Fitting a minibinder to an SRPBCC family protein

How do you cover a greasy patch that has positive charge at its edge? That is the problem at this site on an SRPBCC family protein from Actinomycetota, where phenylalanine, valine, leucine and proline side chains lie beside arginines. A binder has to bury the hydrocarbon while leaving charged and polar groups with either water or a partner.

Target sequence: MSRITVSIDIDAPRQRVWDEIAVLESHVEWMADAERIDFLTESRSGVGTRMEVLTVVGPLKTTDVMEFTAWDPPERMAIRHQGIVTGVGEFRLTELDGARTRFTWDEELTFPWHLGGAVTATFAAPVLRRIWMRNLKKLRARF

Starting minibinder, 90 residues: SLEELERIYEEFGEPTRRAAERLKEVAPGEELLPDLEAFANLDYDYEYDEDDPDPDEPFYDVVEDFFLYYVYFAQVLYDYEQEEKKKAQQ

All structures and outcomes here are computed, and none is confirmed by experiment. Each variant is made from, and compared with, the best design so far, which I call the incumbent. Target residues are always labelled as such; all other residues, and all mutations, belong to the binder.

The first variant is p.Leu33Glu + p.Leu68Phe + p.Tyr72Phe. Leu33 in helix 2 has no steady contact, while in helix 3 Leu68 rests on target Val57, and Tyr72 on target Pro59 and Leu60. The predicted outcome is a loss of affinity. The complex is not modelled confidently, so there are no new contacts to read and no way to apportion blame.

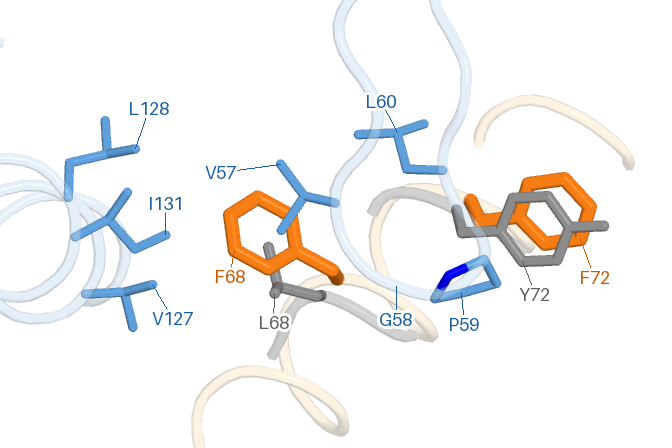
Mutations p.Leu68Phe + p.Tyr72Phe near target Val57, Pro59 and Leu60, with old side chains gray, new ones orange and target residues blue. Only one of the repeated predictions is pictured each time, with dashes for its possible hydrogen bonds; only those that persist from model to model count as bonds in the text.

Next is p.Leu33Glu + p.Glu64Lys + p.Leu68Phe + p.Tyr78His. Besides the same leucines, this replaces Tyr78, which leans on target His114, and Glu64, which lies against target Val127 and Ile131 and salt-bridges target Arg130 and Arg134. The result is predicted to bind less well than the incumbent. No reliable pose emerges, but a lysine facing arginines is a plausible source of repulsion.

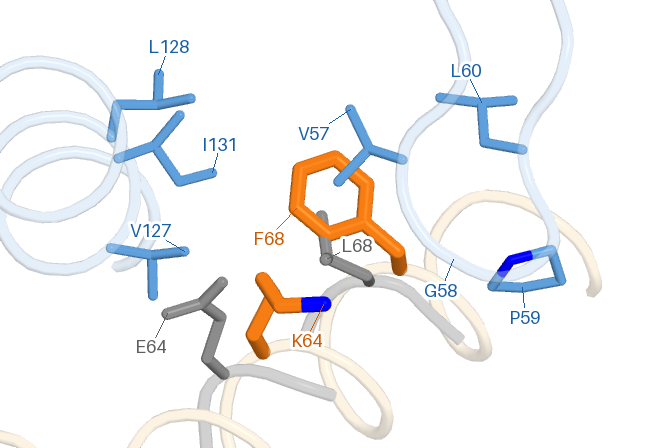
Mutations p.Glu64Lys + p.Leu68Phe, with target Val57, Val127 and Ile131.

In p.Asp61Trp + p.Leu68Val + p.Tyr69Glu + p.Tyr78Ser, everything falls in helix 3. The original residues meet target Arg130, Val57, Pro59 and His114, respectively. The set yields a looser predicted binder, with no dependable placement. It removes a salt-bridging acid and trims several packing side chains, and either could be costly.

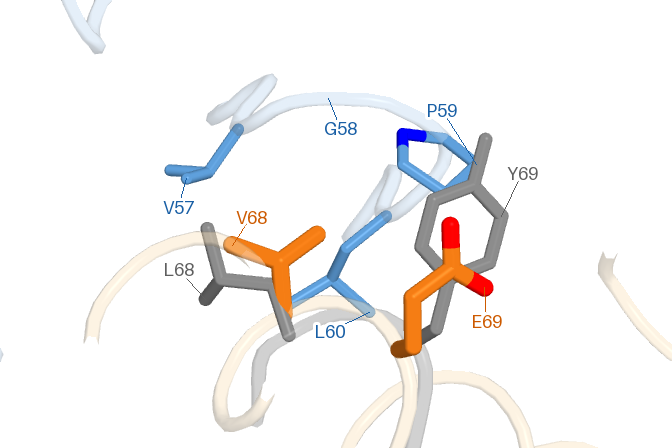
Mutations p.Leu68Val + p.Tyr69Glu beside target Val57, Pro59 and Leu60.

Now take p.Leu5Met + p.Glu64Phe + p.Leu68His + p.Tyr69Met. Leu5 in helix 1 has no regular partner, Glu64 pairs with the target arginines, and Leu68 and Tyr69 cover target Val57 and Pro59. Predicted affinity falls, and the binding geometry is uncertain. Phenylalanine could mimic the packing of Glu64 but not its charge, which may be part of the trouble.

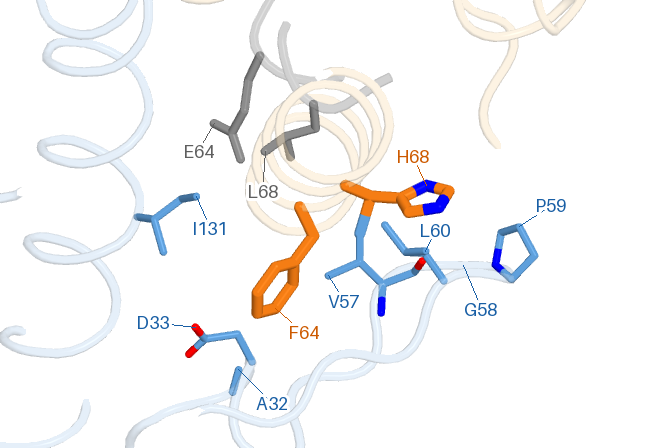
Mutations p.Glu64Phe + p.Leu68His, with target Val57, Pro59 and Ile131.

With p.Tyr9Leu + p.Tyr69His + p.Tyr72Asp, three tyrosines go. Tyr9 in helix 1 makes no lasting contact, whereas Tyr69 and Tyr72 share target Pro59. This binder is expected to be inferior to the incumbent. Its pose is unresolved, though aspartate seems a poor substitute for a ring here, since burying a carboxylate against hydrocarbon strips away its water without compensation.

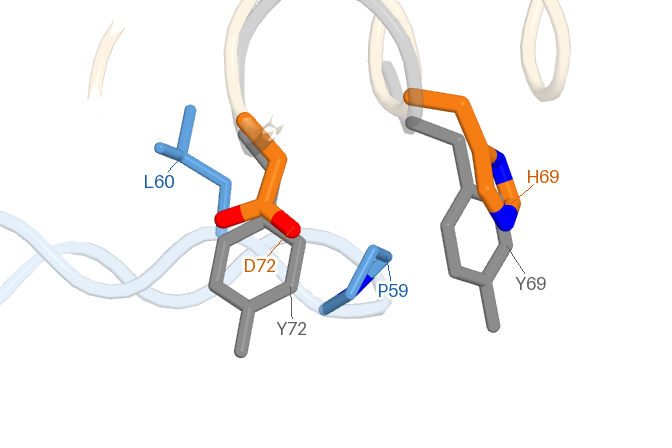
Mutations p.Tyr69His + p.Tyr72Asp next to target Pro59 and Leu60.

The variant p.Phe67Leu + p.Tyr72Met + p.Gln75Phe works along helix 3. Phe67 sits on target Thr120, Ala124 and Val127, and Tyr72 on target Pro59 and Leu60; Gln75 touches target Ile84 and hydrogen-bonds to target His114. Binding is computed to be looser. Without a trustworthy structure, I can only suspect the lost rings at 67 and 72 or the lost amide at 75.

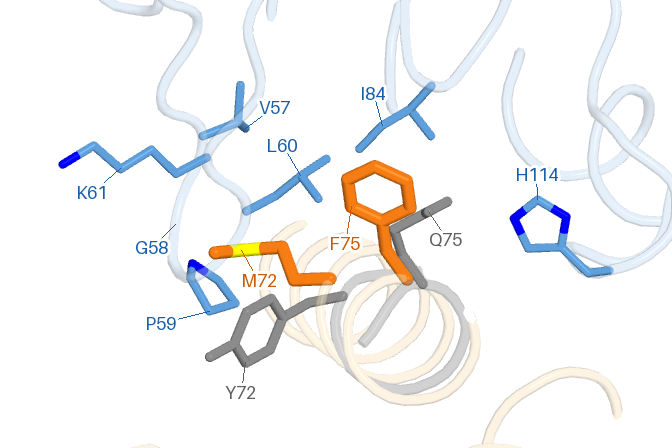
Mutations p.Tyr72Met + p.Gln75Phe laid onto the incumbent's pose, with target Pro59, Leu60, Ile84 and His114.

Consider p.Glu4Gly + p.Glu57Asp + p.Glu64Asp + p.Tyr69Leu. Glu4 in helix 1 touches target Pro126, Glu57 and Glu64 both pair with target Arg130, and Tyr69 meets target Pro59. The prediction is reduced affinity, with no settled pose. Aspartate keeps the charge but is a methylene shorter, so reach may matter; glycine could also fray helix 1.

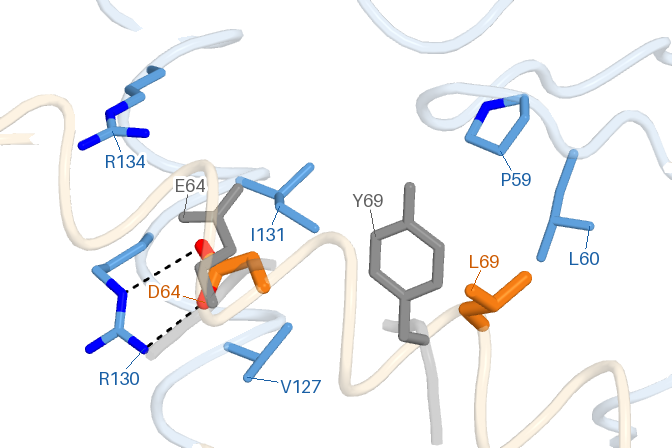
Mutations p.Glu64Asp + p.Tyr69Leu, with target Pro59, Arg130 and Arg134.

In p.Arg7Asn + p.Glu64Gln + p.Tyr72Leu, Arg7 of helix 1 only grazes target Phe123, while Glu64 holds the target arginines and Tyr72 covers target Pro59 and Leu60. The variant is expected to bind worse than the incumbent and cannot be placed reliably. Glutamine keeps roughly the shape of glutamate but cannot form a salt bridge, which is one possible cause.

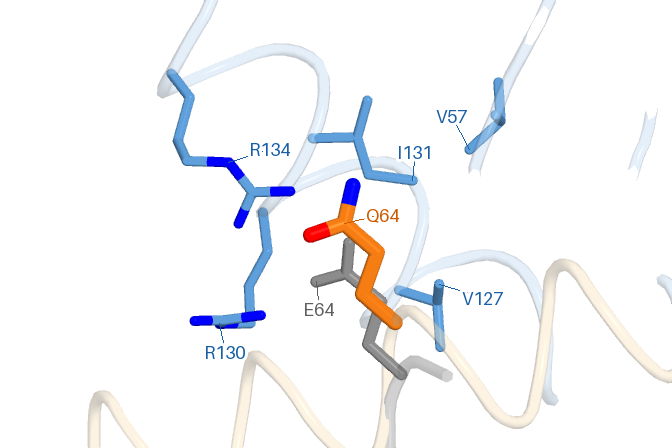
Mutation p.Glu64Gln laid onto the incumbent's pose, among target Val127, Arg130, Ile131 and Arg134.

Then comes p.Glu11Asp + p.Phe12Gln + p.Gln75Arg. Glu11 and Phe12 in helix 1 lie against target Phe123, and Gln75 bonds to target His114. These mutations yield a weaker predicted binder with no clear docking mode. Helix 1 probably offers the target ring less nonpolar surface, and arginine may fit poorly at 75.

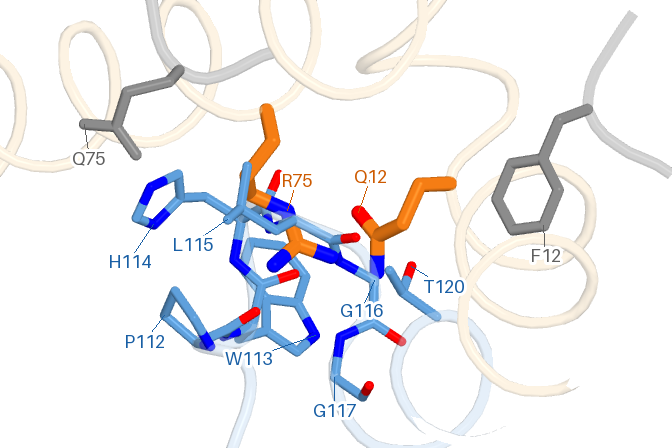
Mutations p.Phe12Gln + p.Gln75Arg overlaid on the incumbent's pose, with target His114, Leu115 and Thr120.

The set p.Asp61Met + p.Glu64Asp + p.Gln75His + p.Tyr78Gln alters acids that pair with target Arg130 and, further along helix 3, residues that meet target His114. The computed outcome is lower affinity. The pose is too uncertain to interpret, but disturbing both stretches of the helix at once may leave it poorly anchored.

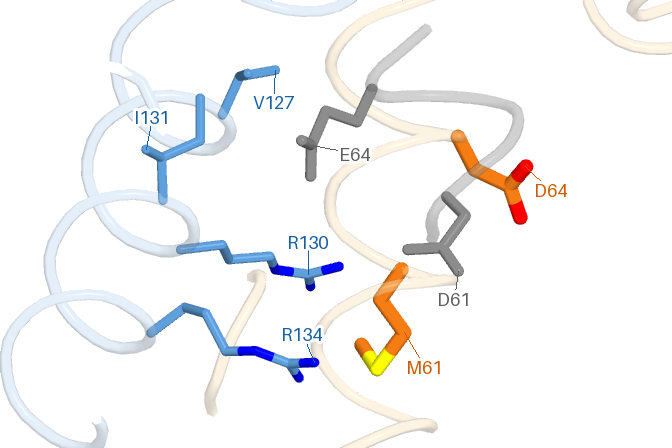
Mutations p.Asp61Met + p.Glu64Asp near target Arg130 and Arg134.

Next comes p.Glu11Ala + p.Glu14Arg + p.Tyr72Pro + p.Ala74Ser. Glu11 touches target Phe123, Glu14 has no stable contact, Tyr72 covers target Pro59 and Leu60, and Ala74 brushes target His114 and Leu115. Predicted binding is inferior to the incumbent's, and no convincing complex forms. Proline lacks a backbone NH, so it may well distort helix 3.

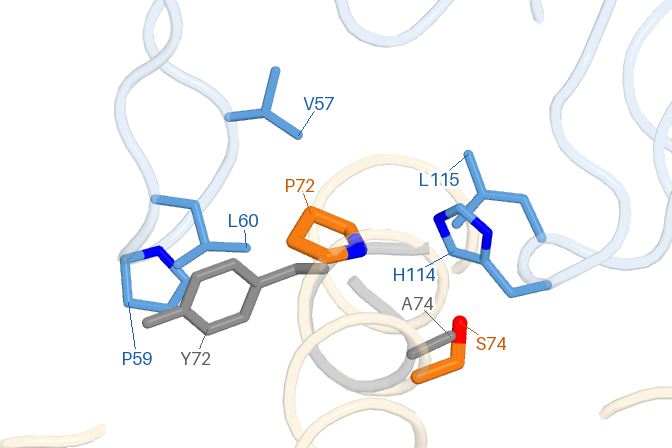
Mutations p.Tyr72Pro + p.Ala74Ser, with target Pro59, Leu60, His114 and Leu115.

In p.Glu57Tyr + p.Asp61Tyr + p.Tyr70Gln + p.Tyr72His, both original acids salt-bridge target Arg130. Tyr70 hydrogen-bonds to the backbone of target Leu115, and Tyr72 rests on target Pro59 and Leu60. The combination gives looser modelled binding and an undetermined pose. Withdrawing negative charge from around target Arg130 is a likely contributor.

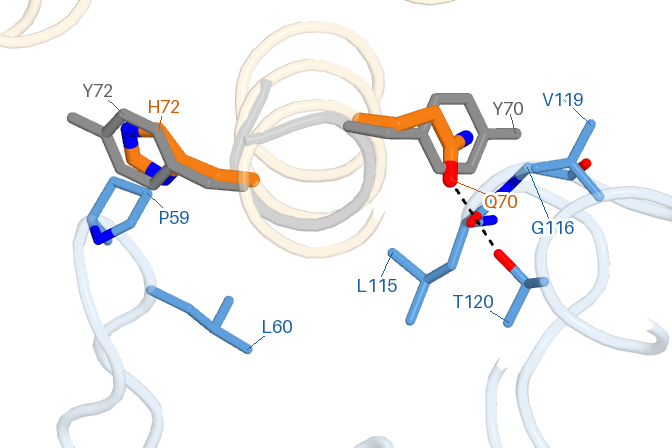
Mutations p.Tyr70Gln + p.Tyr72His near target Pro59, Leu60, Leu115 and Thr120.

Now take p.Asn41Ser + p.Tyr60Phe + p.Tyr72Asp + p.Asp79Asn. Asn41 in helix 2 and Asp79 in helix 3 have no consistent contacts; Tyr60 lies along target Arg130, and Tyr72 on target Pro59 and Leu60. Affinity is predicted to drop. There is no firm structure to consult, but aspartate at 72 again puts charge where the target is nonpolar, making it my main suspect.

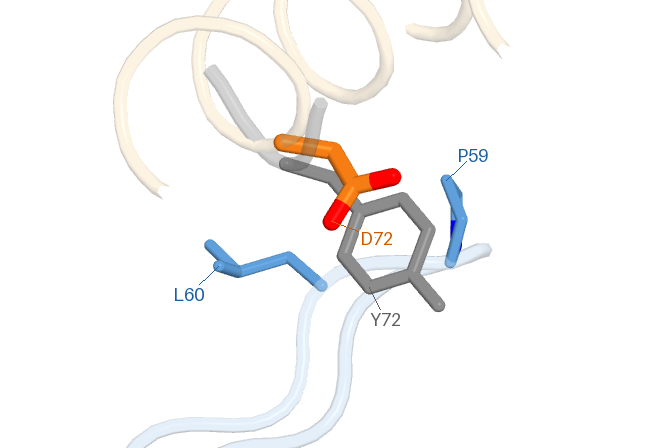
Mutation p.Tyr72Asp beside target Pro59 and Leu60.

Next is p.Glu11Phe + p.Asp35Lys + p.Tyr46Phe + p.Tyr60Phe. Glu11 touches target Phe123 and Tyr60 touches target Arg130, while Asp35 in helix 2 and Tyr46 in a loop have no steady partners. In binding the target, this variant is predicted to be far superior, and it becomes the incumbent with all four mutations carried forward.

The pose shifts. Phe11 spreads over target Val119, Thr120 and Phe123, and Phe60 reaches target Pro126 and Val127 as well as Arg130. Lys35 lies against target Pro59 and hydrogen-bonds to its backbone, while Phe46 still has no regular contact. Elsewhere, Phe12 picks up target Ala124, and Phe67 trades target Thr120 for target Phe111 and Leu128. Fuller burial of the hydrophobic patch probably explains much of the gain. No single mutation can claim it, and p.Tyr60Phe also appears in the preceding, weaker-ranked variant.

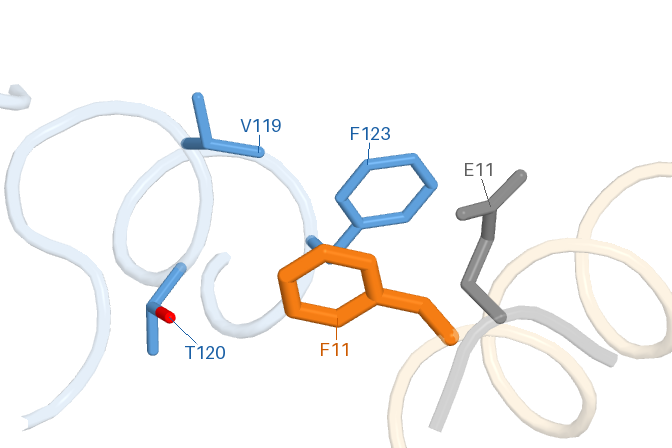
Mutation p.Glu11Phe with target Val119, Thr120 and Phe123.

On that background comes p.Arg7Lys + p.Glu57Asp + p.Val63Leu. Arg7 skims target Phe123, Glu57 salt-bridges target Arg130, and Val63 in helix 3 just reaches target Val127. The result is a much looser predicted binder. Neither Lys7 nor Asp57 holds a contact, and Leu63 only grazes target Phe123. The binder moves: Phe39 meets target Pro126 and Val127, and the Leu42 backbone bonds to target Arg129, but Ile8 leaves target Pro126 and Phe11 leaves target Val119 and Thr120. A shorter acid or a bulkier residue at 63 may upset the fit, conservative as these swaps look.

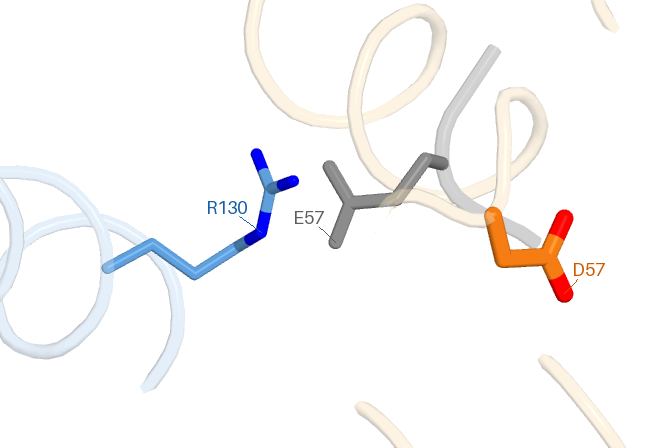
Mutation p.Glu57Asp and target Arg130.

In p.Arg7Val + p.Phe12Asn + p.Phe60Asp + p.Glu64Tyr, Arg7 has only its light touch on target Phe123. Phe12 covers target Thr120, Phe123 and Ala124, Phe60 covers target Pro126, Val127 and Arg130, and Glu64 pairs with the target arginines. The predicted outcome is a large loss of affinity, with no credible pose. Removing aromatic packing and salt bridges together probably undermines both kinds of recognition.

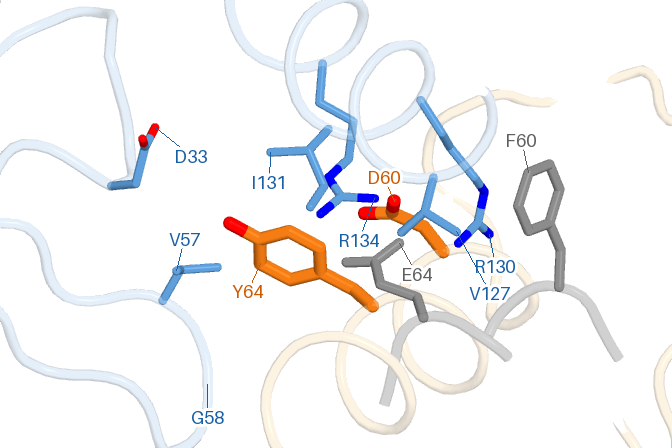
Mutations p.Phe60Asp + p.Glu64Tyr laid onto the incumbent's pose, with target Val127, Arg130, Ile131 and Arg134.

The variant p.Phe11Glu + p.Lys35Phe + p.Phe60Tyr + p.Tyr72Phe restores the starting residues at 11 and 60, where the phenylalanines lie around target Phe123 and Val127. Lys35 bonds to target Pro59, and Tyr72 touches target Leu60. It is expected to bind far worse than the incumbent, and its placement is unclear. That fits a role for Phe11, Lys35 or Phe60 in the earlier gain, although losing the Tyr72 hydroxyl could also matter.

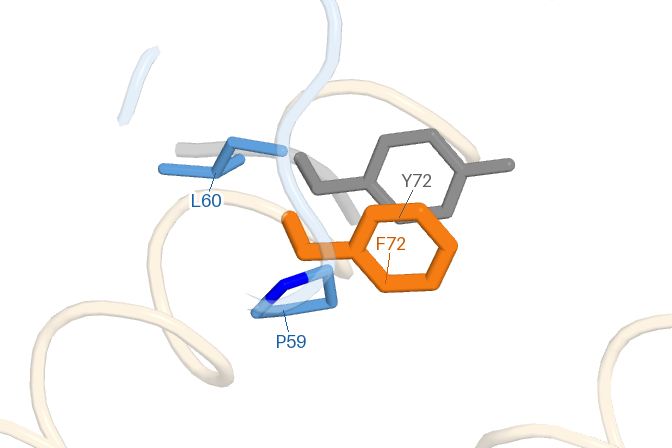
Mutation p.Tyr72Phe next to target Pro59 and Leu60.

Consider p.Asp56Glu + p.Leu68Phe + p.Ala74Arg, all in helix 3. Asp56 has no lasting contact, Leu68 now rests on target Val57 and Pro59, and Ala74 brushes target Leu115. This yields a tighter predicted binder, which becomes the incumbent with all three mutations.

Phe68 spans target Val57 and Ile131, Arg74 hydrogen-bonds to the backbone of target His114, and Glu56 remains without a partner. Tyr70 gains a hydrogen bond to target Thr120, while Phe67 loses target Leu128. The larger ring plausibly fills space between a target strand and helix, and arginine reaches backbone that alanine cannot. Since p.Leu68Phe also occurs in two losing variants, its companions or the altered background may decide whether it helps.

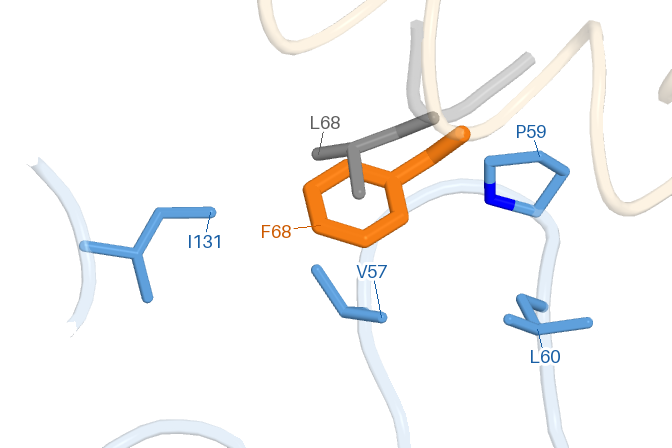
Mutation p.Leu68Phe among target Val57, Pro59, Leu60 and Ile131.

Then take p.Lys35Glu + p.Glu57Leu + p.Phe60Tyr + p.Gln75Ala. Lys35 bonds to target Pro59, and Glu57 holds target Arg130 by salt bridge and backbone hydrogen bond. Phe60 covers target Pro126, Val127 and Arg130, and Gln75 engages target Ile84 and His114. Computed affinity falls sharply, and no reliable pose remains. The likely cost is the simultaneous removal of side-chain polar bonds across the site, perhaps with a badly placed hydroxyl at 60.

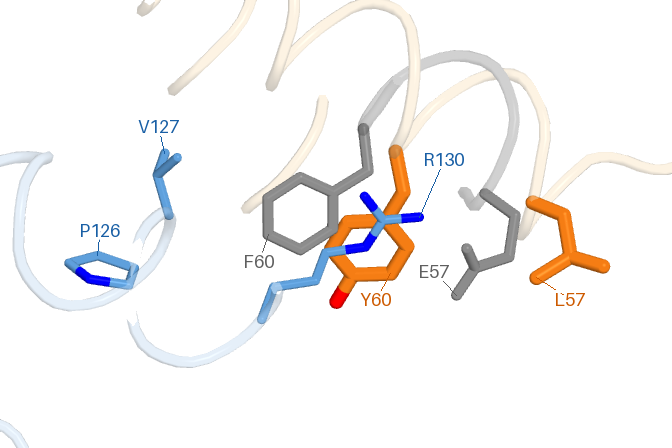
Mutations p.Glu57Leu + p.Phe60Tyr near target Pro126, Val127 and Arg130.

The best design overall is therefore p.Glu11Phe + p.Asp35Lys + p.Tyr46Phe + p.Asp56Glu + p.Tyr60Phe + p.Leu68Phe + p.Ala74Arg. Its interface is modelled confidently, and it is predicted to bind far better than the starting design.

Final sequence: SLEELERIYEFFGEPTRRAAERLKEVAPGEELLPKLEAFANLDYDFEYDEDDPDPEEPFFDVVEDFFFYYVYFRQVLYDYEQEEKKKAQQ

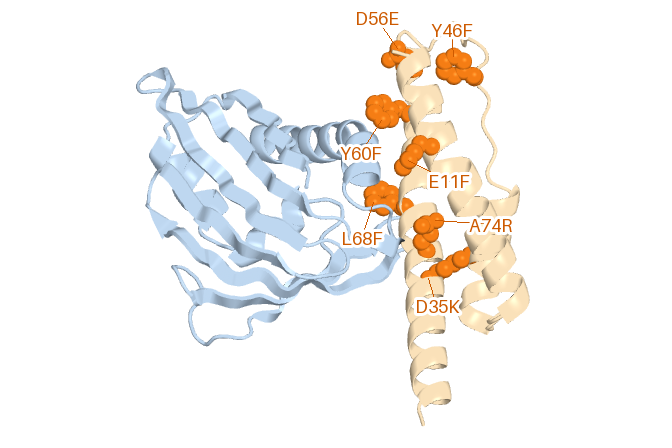
The whole final complex, with the target pale blue, the binder pale orange and side chains that differ from the start as orange spheres.

So what does this target want? The predictions favor broad hydrophobic cover, mostly aromatic. Ile8, Phe11 and Phe12 from helix 1, with Phe60 and Phe67 from helix 3, cover the target's helical surface from Val119 to Val127. Phe68, Tyr69, Val71 and Tyr72 take care of target Val57, Pro59 and Leu60, and Tyr78 leans on target His114.

Around that core, they favor acids at 57, 61 and 64 facing the target arginines, with the length of glutamate at 57 and 64. They also favor hydrogen-bonding side chains with reach: Lys35 for the backbone of target Pro59, Tyr70 for target Leu115 and Thr120, and Arg74 and Gln75 for target His114. Phe46 and Glu56 may simply be passengers.

Because the mutations always come in groups, these preferences are inferences. Still, every variant that replaces Glu57, Asp61, Glu64, Tyr69, Tyr72 or Gln75 is predicted to bind worse. The predictions argue against shortening, neutralizing or reversing the interface acids, swapping the packing rings for small polar or charged groups, and putting proline in helix 3.